Interviewer: The target is a CheW-like domain-containing protein from Pseudomonadota, and the site is a surface made mostly of strands and loops.

Its sequence is: MNAPQRDIRGVMITVNEGRLLLPNASVAEVITYSEPEPVENAPEWLLGRIRWRGWRLPLLSFSRFAGWSKEDGQLGAKVAVLKALGGNPKLPYFAVLSQGFPRLVTVARSALAEAHDIKELPLGIHSRVTLNDDAAVVPDLLSLELLIDKALNQAA

The 63-residue starting minibinder is: LRFRFTKKDLDIFLHLQKNPVLIKKRKKSDNITEEIYEDADGNRYYLTYDADTDTVTVRVEEA

The two are predicted to dock like this:
Amino acid sequence: MNAPQRDIRGVMITVNEGRLLLPNASVAEVITYSEPEPVENAPEWLLGRIRWRGWRLPLLSFSRFAGWSKEDGQLGAKVAVLKALGGNPKLPYFAVLSQGFPRLVTVARSALAEAHDIKELPLGIHSRVTLNDDAAVVPDLLSLELLIDKALNQAA
Amino acid sequence: LRFRFTKKDLDIFLHLQKNPVLIKKRKKSDNITEEIYEDADGNRYYLTYDADTDTVTVRVEEA
Repeated sequence: MNAPQRDIRGVMITVNEGRLLLPNASVAEVITYSEPEPVENAPEWLLGRIRWRGWRLPLLSFSRFAGWSKEDGQLGAKVAVLKALGGNPKLPYFAVLSQGFPRLVTVARSALAEAHDIKELPLGIHSRVTLNDDAAVVPDLLSLELLIDKALNQAA
Repeated sequence: LRFRFTKKDLDIFLHLQKNPVLIKKRKKSDNITEEIYEDADGNRYYLTYDADTDTVTVRVEEA
């Protein structure tokens, strides 16, 4: 959010019952969904692990995490591989289930300023924004990373 | 920003990115095709198709 530009480039991800907005810089690659390897004793939102470029990284359903809806990979689903920001060497990347291809969008900085007036948001949500009358959620990616790490440690 | 998918999804991908215009196409080898698309915002999509694996990779260069 520290961009000096008036507009920023984002990636819009459709999930069940909602949309996510991520900075382009947070997304490493979008790939086709494949069935994850389950993680025993993991919460329902941690769908499992997938292989990507030699990594085994966790795949989450944000819709399940946020309590919006049950969500599974379906025909046409994609995976957005994200760069983890916390510097945890055991978790350099994690992934989010996407219903279809994410879209490149341009976000006015004023729309982000309106989202920043939110005082108390659910865990894992940084802000809510409106883009062309469409509501979207900006996830708190650092919080998600920490929660994923905690879930993986507790499942072990 | 990068994408990796099979050729059958290419038309859907381009449609969802608001149908960027093809500005250059080159056959690099018998099995490798390279294309560059540009959208109305000036973003460029560098696409490589590998016929041996039926895989499209796209690298997006933002305006």

How do they meet?

Designer: All structures and binding outcomes here are computer predictions, not measurements. The binder's first strand pairs with the target's backbone at V30, and that strand and the first helix gather around target F101.

Interviewer: Binder N43, on the fourth strand, rests against target L104. What does N43→D do?

Designer: Computed binding goes up, making this the current lead. D43 keeps that contact and adds a salt bridge to target R9, so the likely benefit is a complementary charge with little change in shape.

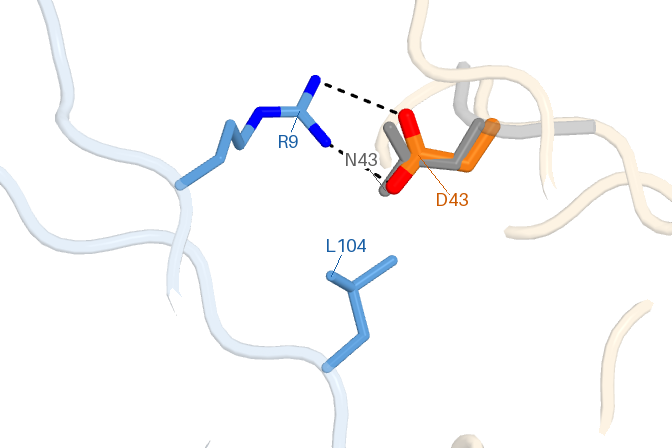
N43→D beside target R9 and L104, with the old side chain gray, the new one orange and target residues blue. Throughout, dashed lines are the polar contacts of just the one model drawn; some don't hold up in repeat predictions, and the text doesn't count them.

Interviewer: And F5→V, where the first strand meets target F101?

Designer: It ranks far worse, with no reliable placement on the target. Valine may be too short to replace the ring's packing, and F5 stays.

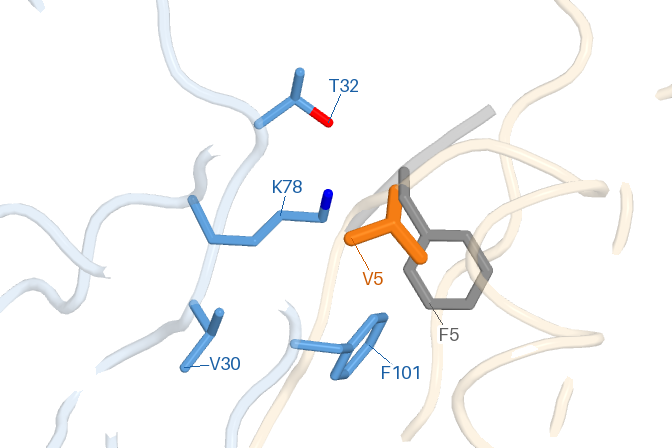
F5→V with target V30, T32, K78 and F101.

Interviewer: Binder R4 forms a salt bridge with target E29, bonds to the V30 backbone and touches I31. What about R4→W?

Designer: Predicted affinity decreases sharply, so R4 stays. Tryptophan keeps the backbone bond and lies against target I31 and T32, while binder Y45 and V60 reach target L104. The extra packing apparently cannot replace the salt bridge.

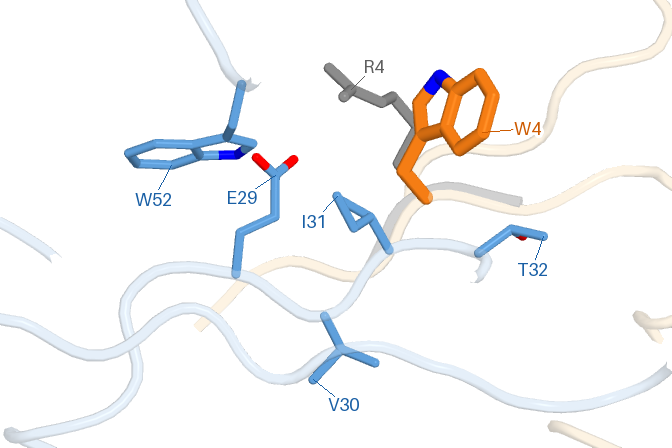
R4→W with target E29, V30, I31, T32 and W52.

Interviewer: Binder E62, in the tail, touches target R9 and hydrogen-bonds to N24. How does E62→H fare?

Designer: It ranks about the same and is not kept. Histidine hydrogen-bonds to both residues, perhaps an even trade of polar contacts.

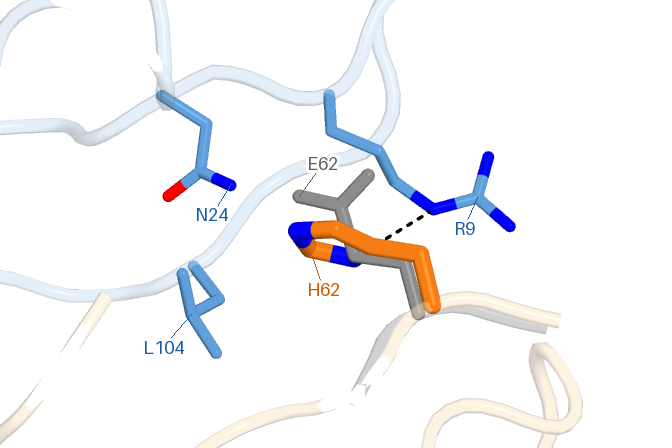
E62→H with target R9, N24 and L104.

Interviewer: First-strand F3 sits against target V30 and F101. What follows from F3→Y?

Designer: This design is predicted to bind more tightly and becomes the current lead. Tyrosine preserves the packing and hydrogen-bonds to the backbone of target P102, a plausible source of the gain. Binder I12 also reaches target F101 and binder E62 reaches target L104, although binder Q17 loses its bonds to the target backbone.

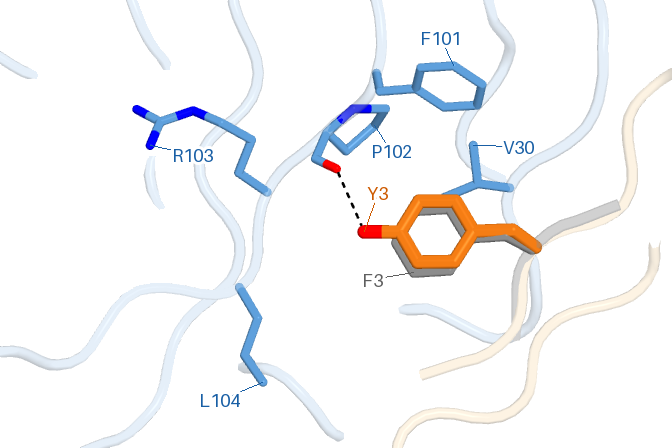
F3→Y with target V30, F101 and P102.

Interviewer: Binder L1 touches target V11 and V27, Y3 bonds to target P102, and R4 pairs with target E29. What about L1→V + Y3→V + R4→H?

Designer: Computed binding goes down steeply, and none is kept. V1 retains its neighbors, but V3 loses target F101 and the P102 bond. H4 hydrogen-bonds to target E29, without the salt bridge or backbone pairing. Several losses could contribute.

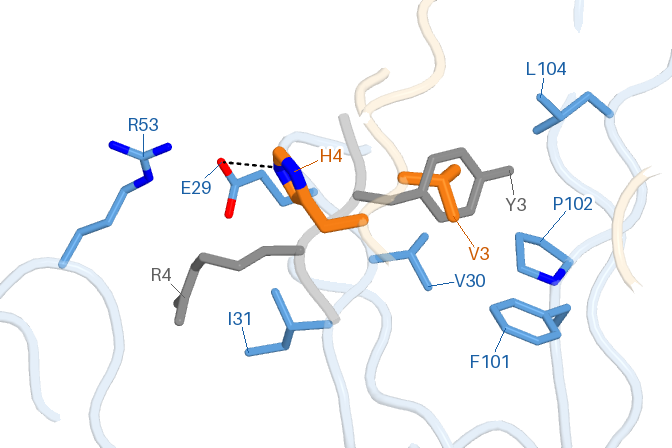
R4→H and Y3→V with target E29, V30, F101 and P102.

Interviewer: Helix residue L16 touches target F101, loop residue Q17 now has no steady partner, and binder E62 meets target R9, N24 and L104. What does L16→G + Q17→L + E62→L do?

Designer: It ranks better, and all three enter the current lead. G16 and L17 only graze target R103, L62 lies against target R9 and L104, and binder I12 and F13 gain backbone hydrogen bonds to R103. The helix may settle more snugly, but no single mutation can take the credit.

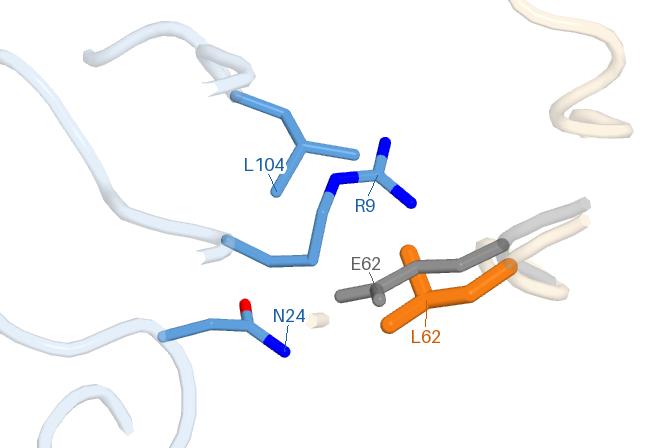
E62→L with target R9, N24 and L104.

Interviewer: And D41→G, in a binder loop that brushes target T106?

Designer: Computed binding is essentially unchanged, so D41 remains. Glycine has no lasting contact, suggesting that the original touch matters little.

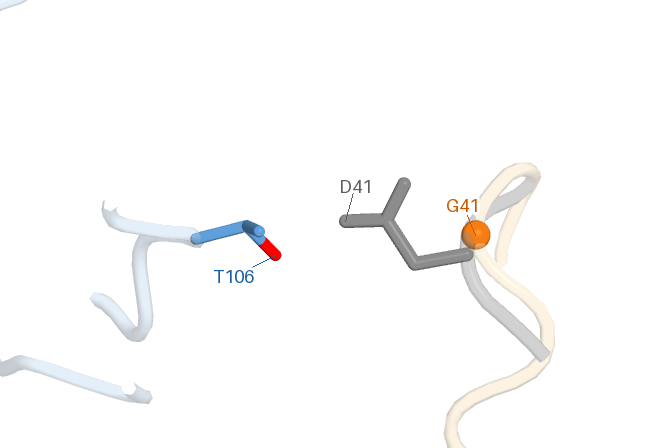
D41→G with target T106.

Interviewer: Helix residue I12 touches target F101 and has a backbone bond to R103. What about I12→T?

Designer: Predicted affinity holds steady, and I12 stays. Threonine keeps both interactions, perhaps because it branches like isoleucine.

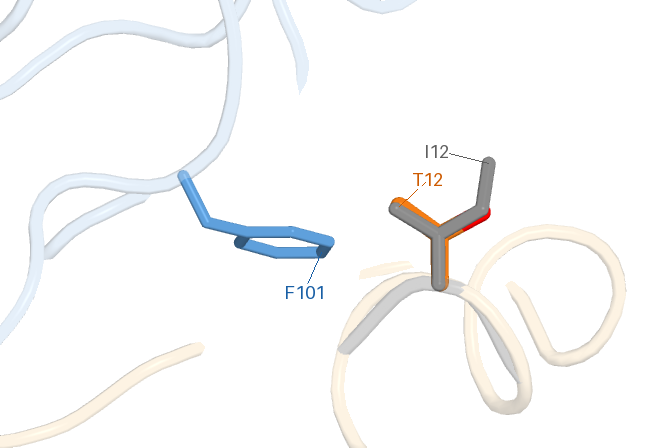
I12→T with target F101.

Interviewer: L10, on the same helix, has no steady target contact. What does L10→K change?

Designer: The ranking hardly moves, and the current lead stands. Lysine finds no partner either, as expected away from the interface.

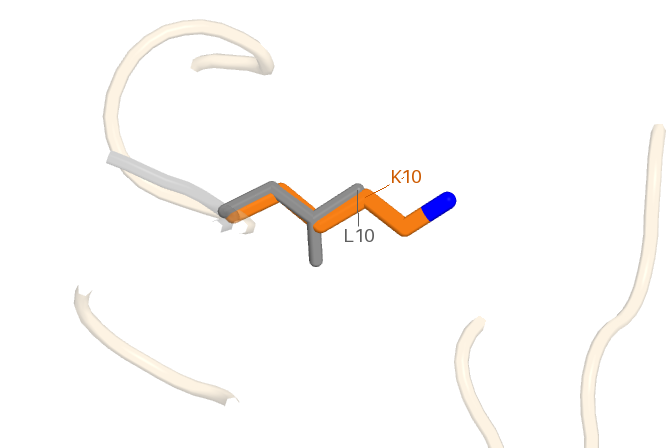
L10→K, with no target residue near enough to draw.

Interviewer: Binder F13 also meets target F101 and has a backbone bond to R103. How does F13→I do?

Designer: It is computed to be strongly unfavorable and is dropped. No dependable bound arrangement emerges. Isoleucine is still hydrophobic, so the ring's size and flat shape probably matter.

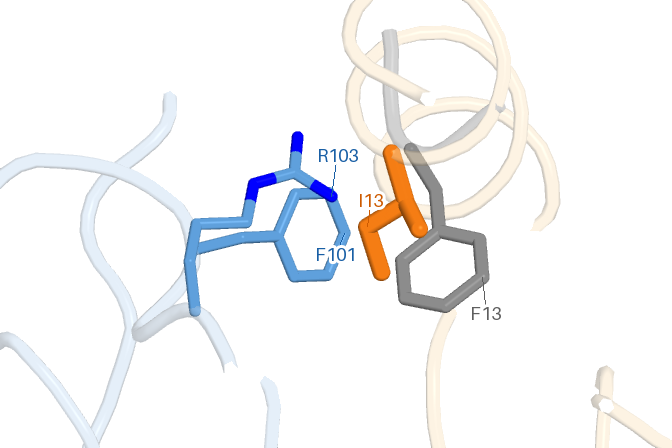
F13→I laid onto the earlier design's pose, with target F101 and R103.

Interviewer: Take I12→H + L17→E + L62→Y. The old residues respectively touch target F101, graze R103, and meet R9 and L104.

Designer: That design is predicted to bind much more weakly and is set aside. H12 loses the backbone bond to target R103, E17 still only grazes it, and Y62 trades target R9 for N24. Binder R4 also loses its backbone bond to target T32, so the damage may be spread out.

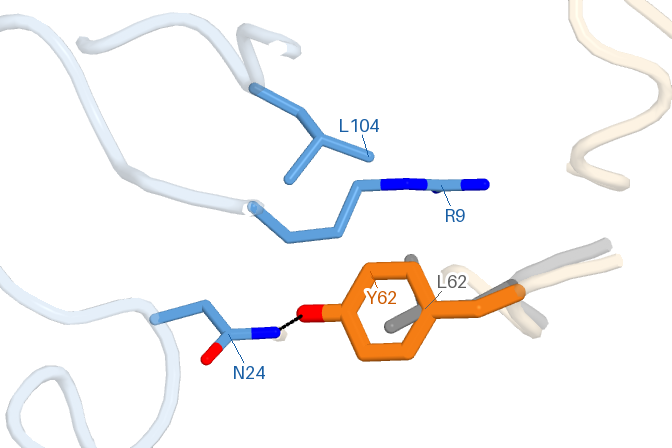
L62→Y with target R9, N24 and L104.

Interviewer: What about A51→S, in a binder loop with no steady target contact?

Designer: It is computed to be neutral, and A51 stays. Serine makes no lasting contact either, which probably explains it.

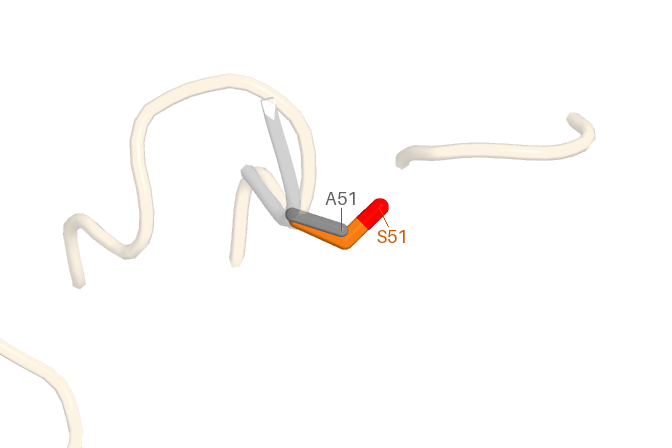
A51→S, with no target residue within drawing range.

Interviewer: Binder D9, in the helix, touches target F101 and forms a salt bridge with K78, while binder Y3 and R4 hold the strand around target V30. What does Y3→L + R4→Y + D9→L do?

Designer: It ranks far worse, cannot be placed with confidence, and is discarded. Removing a ring at position 3 and both salt-bridging charges is the likely cause, though their shares are unknown.

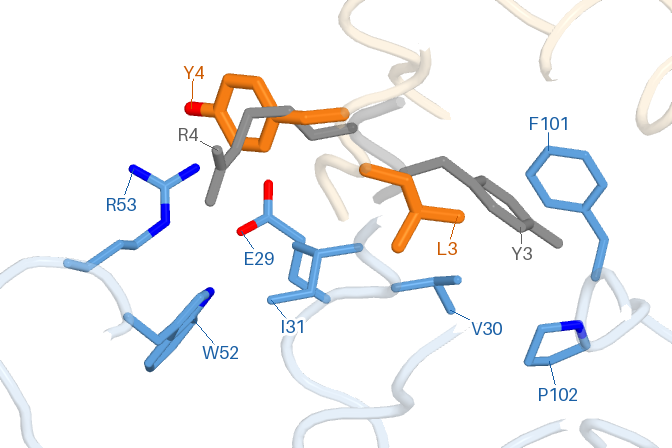
Y3→L and R4→Y laid onto the earlier design's pose, with target E29, V30, F101 and P102.

Interviewer: And Y3→R alone, replacing the ring against target V30 and F101?

Designer: Computed binding drops a long way, so Y3 stays. The model finds no convincing pose, and a flexible, charged side chain probably suits this hydrophobic patch poorly.

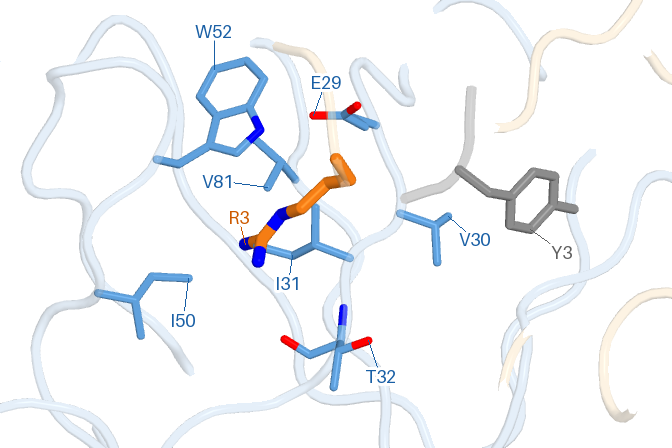
Y3→R laid onto the earlier design's pose, with target E29, V30, I31 and T32.

Interviewer: Binder F5 still touches target F101. How does F5→V fare in the current lead?

Designer: Predicted affinity decreases, though less drastically than before, and F5 is retained. This time valine settles against target K78 and F101. Contacts acquired in between may cushion the loss of the ring.

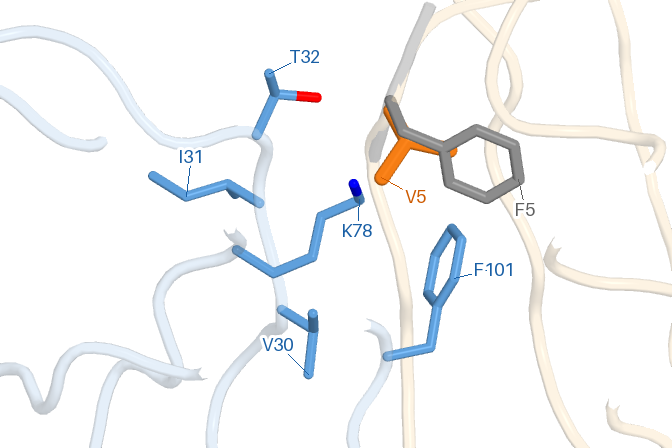
F5→V with target V30, I31, T32, K78 and F101.

Interviewer: Binder L1 meets target V11 and V27, D9 pairs with target K78, and fifth-strand V60 brushes target L104. What about L1→F + D9→K + V60→M?

Designer: The combination is computed to be very unfavorable and is not kept. Without a trustworthy pose, repulsion between binder K9 and target K78 is only a guess, as is crowding by the larger side chains.

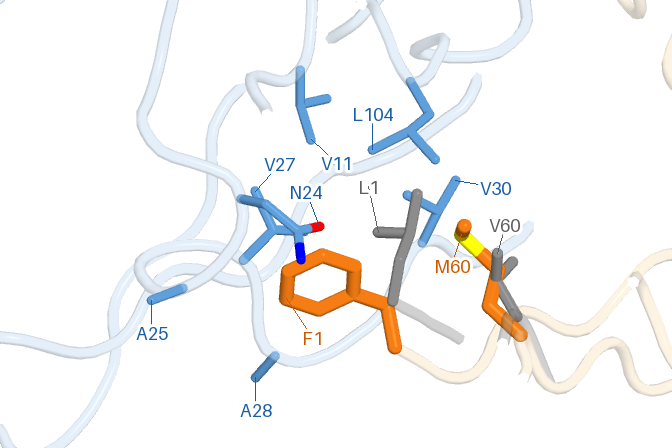
L1→F and V60→M laid onto the earlier design's pose, with target V11, V27 and L104.

Interviewer: And Y3→F + I12→V + V60→F? The old residues respectively bond to target P102, meet F101 and R103, and graze L104.

Designer: It ranks far worse, leaving the current lead in place. F60 now presses on target L104, but position 3 loses its hydrogen bond, and binder positions 12 and 13 lose theirs to target R103. Binder L1 and L62 also give up some packing. The added bulk may shift the binder, but these mutations' effects cannot be separated.

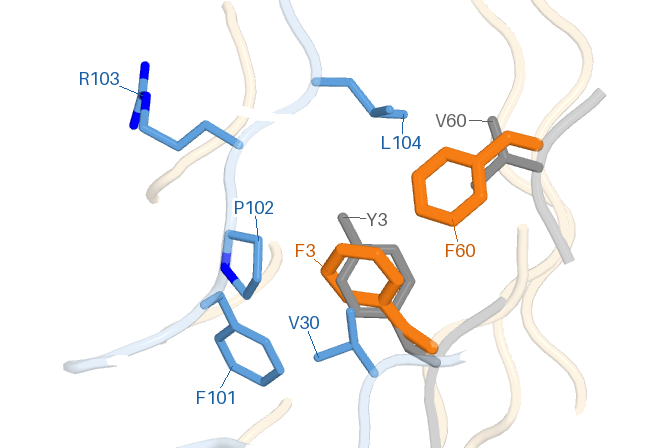
Y3→F and V60→F with target V30, F101, P102, R103 and L104.

Interviewer: Which design is best overall?

Designer: The one carrying F3→Y + L16→G + Q17→L + N43→D + E62→L. It ranks far better than the start, with a confidently predicted interface.

Its sequence is: LRYRFTKKDLDIFLHGLKNPVLIKKRKKSDNITEEIYEDADGDRYYLTYDADTDTVTVRVELA

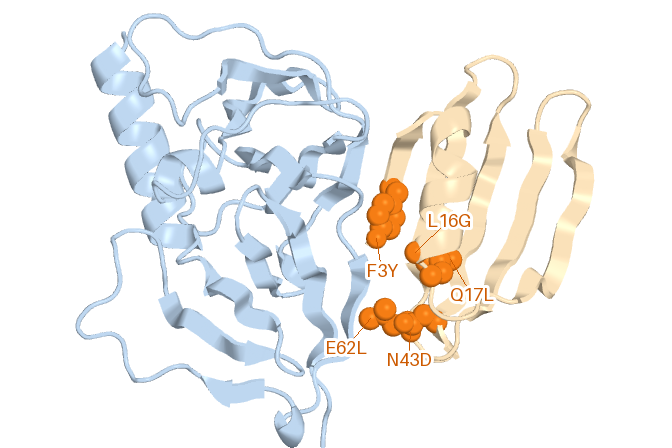
The final complex, with the target pale blue, the binder pale orange and side chains that differ from the start as orange spheres.

Interviewer: What does this target want from a binder?

Designer: The predictions favor a strand paired with the target backbone at V30 and T32, and aromatic rings at binder positions 3, 5 and 13 around target F101. Tyrosine does best at position 3, where it also bonds to target P102. They favor complementary charges too: binder R4 for target E29, binder D43 for target R9, and probably binder D9 for target K78, although D9 changes only in combinations.

Leucines at binder positions 1 and 62 supply further packing, with their individual worth unresolved. Binder position 12 tolerates threonine, and the mutations at 10, 41 and 51 make little difference. The predictions argue against replacing the rings with aliphatic or charged side chains, and against giving up the salt bridge to target E29 for extra bulk.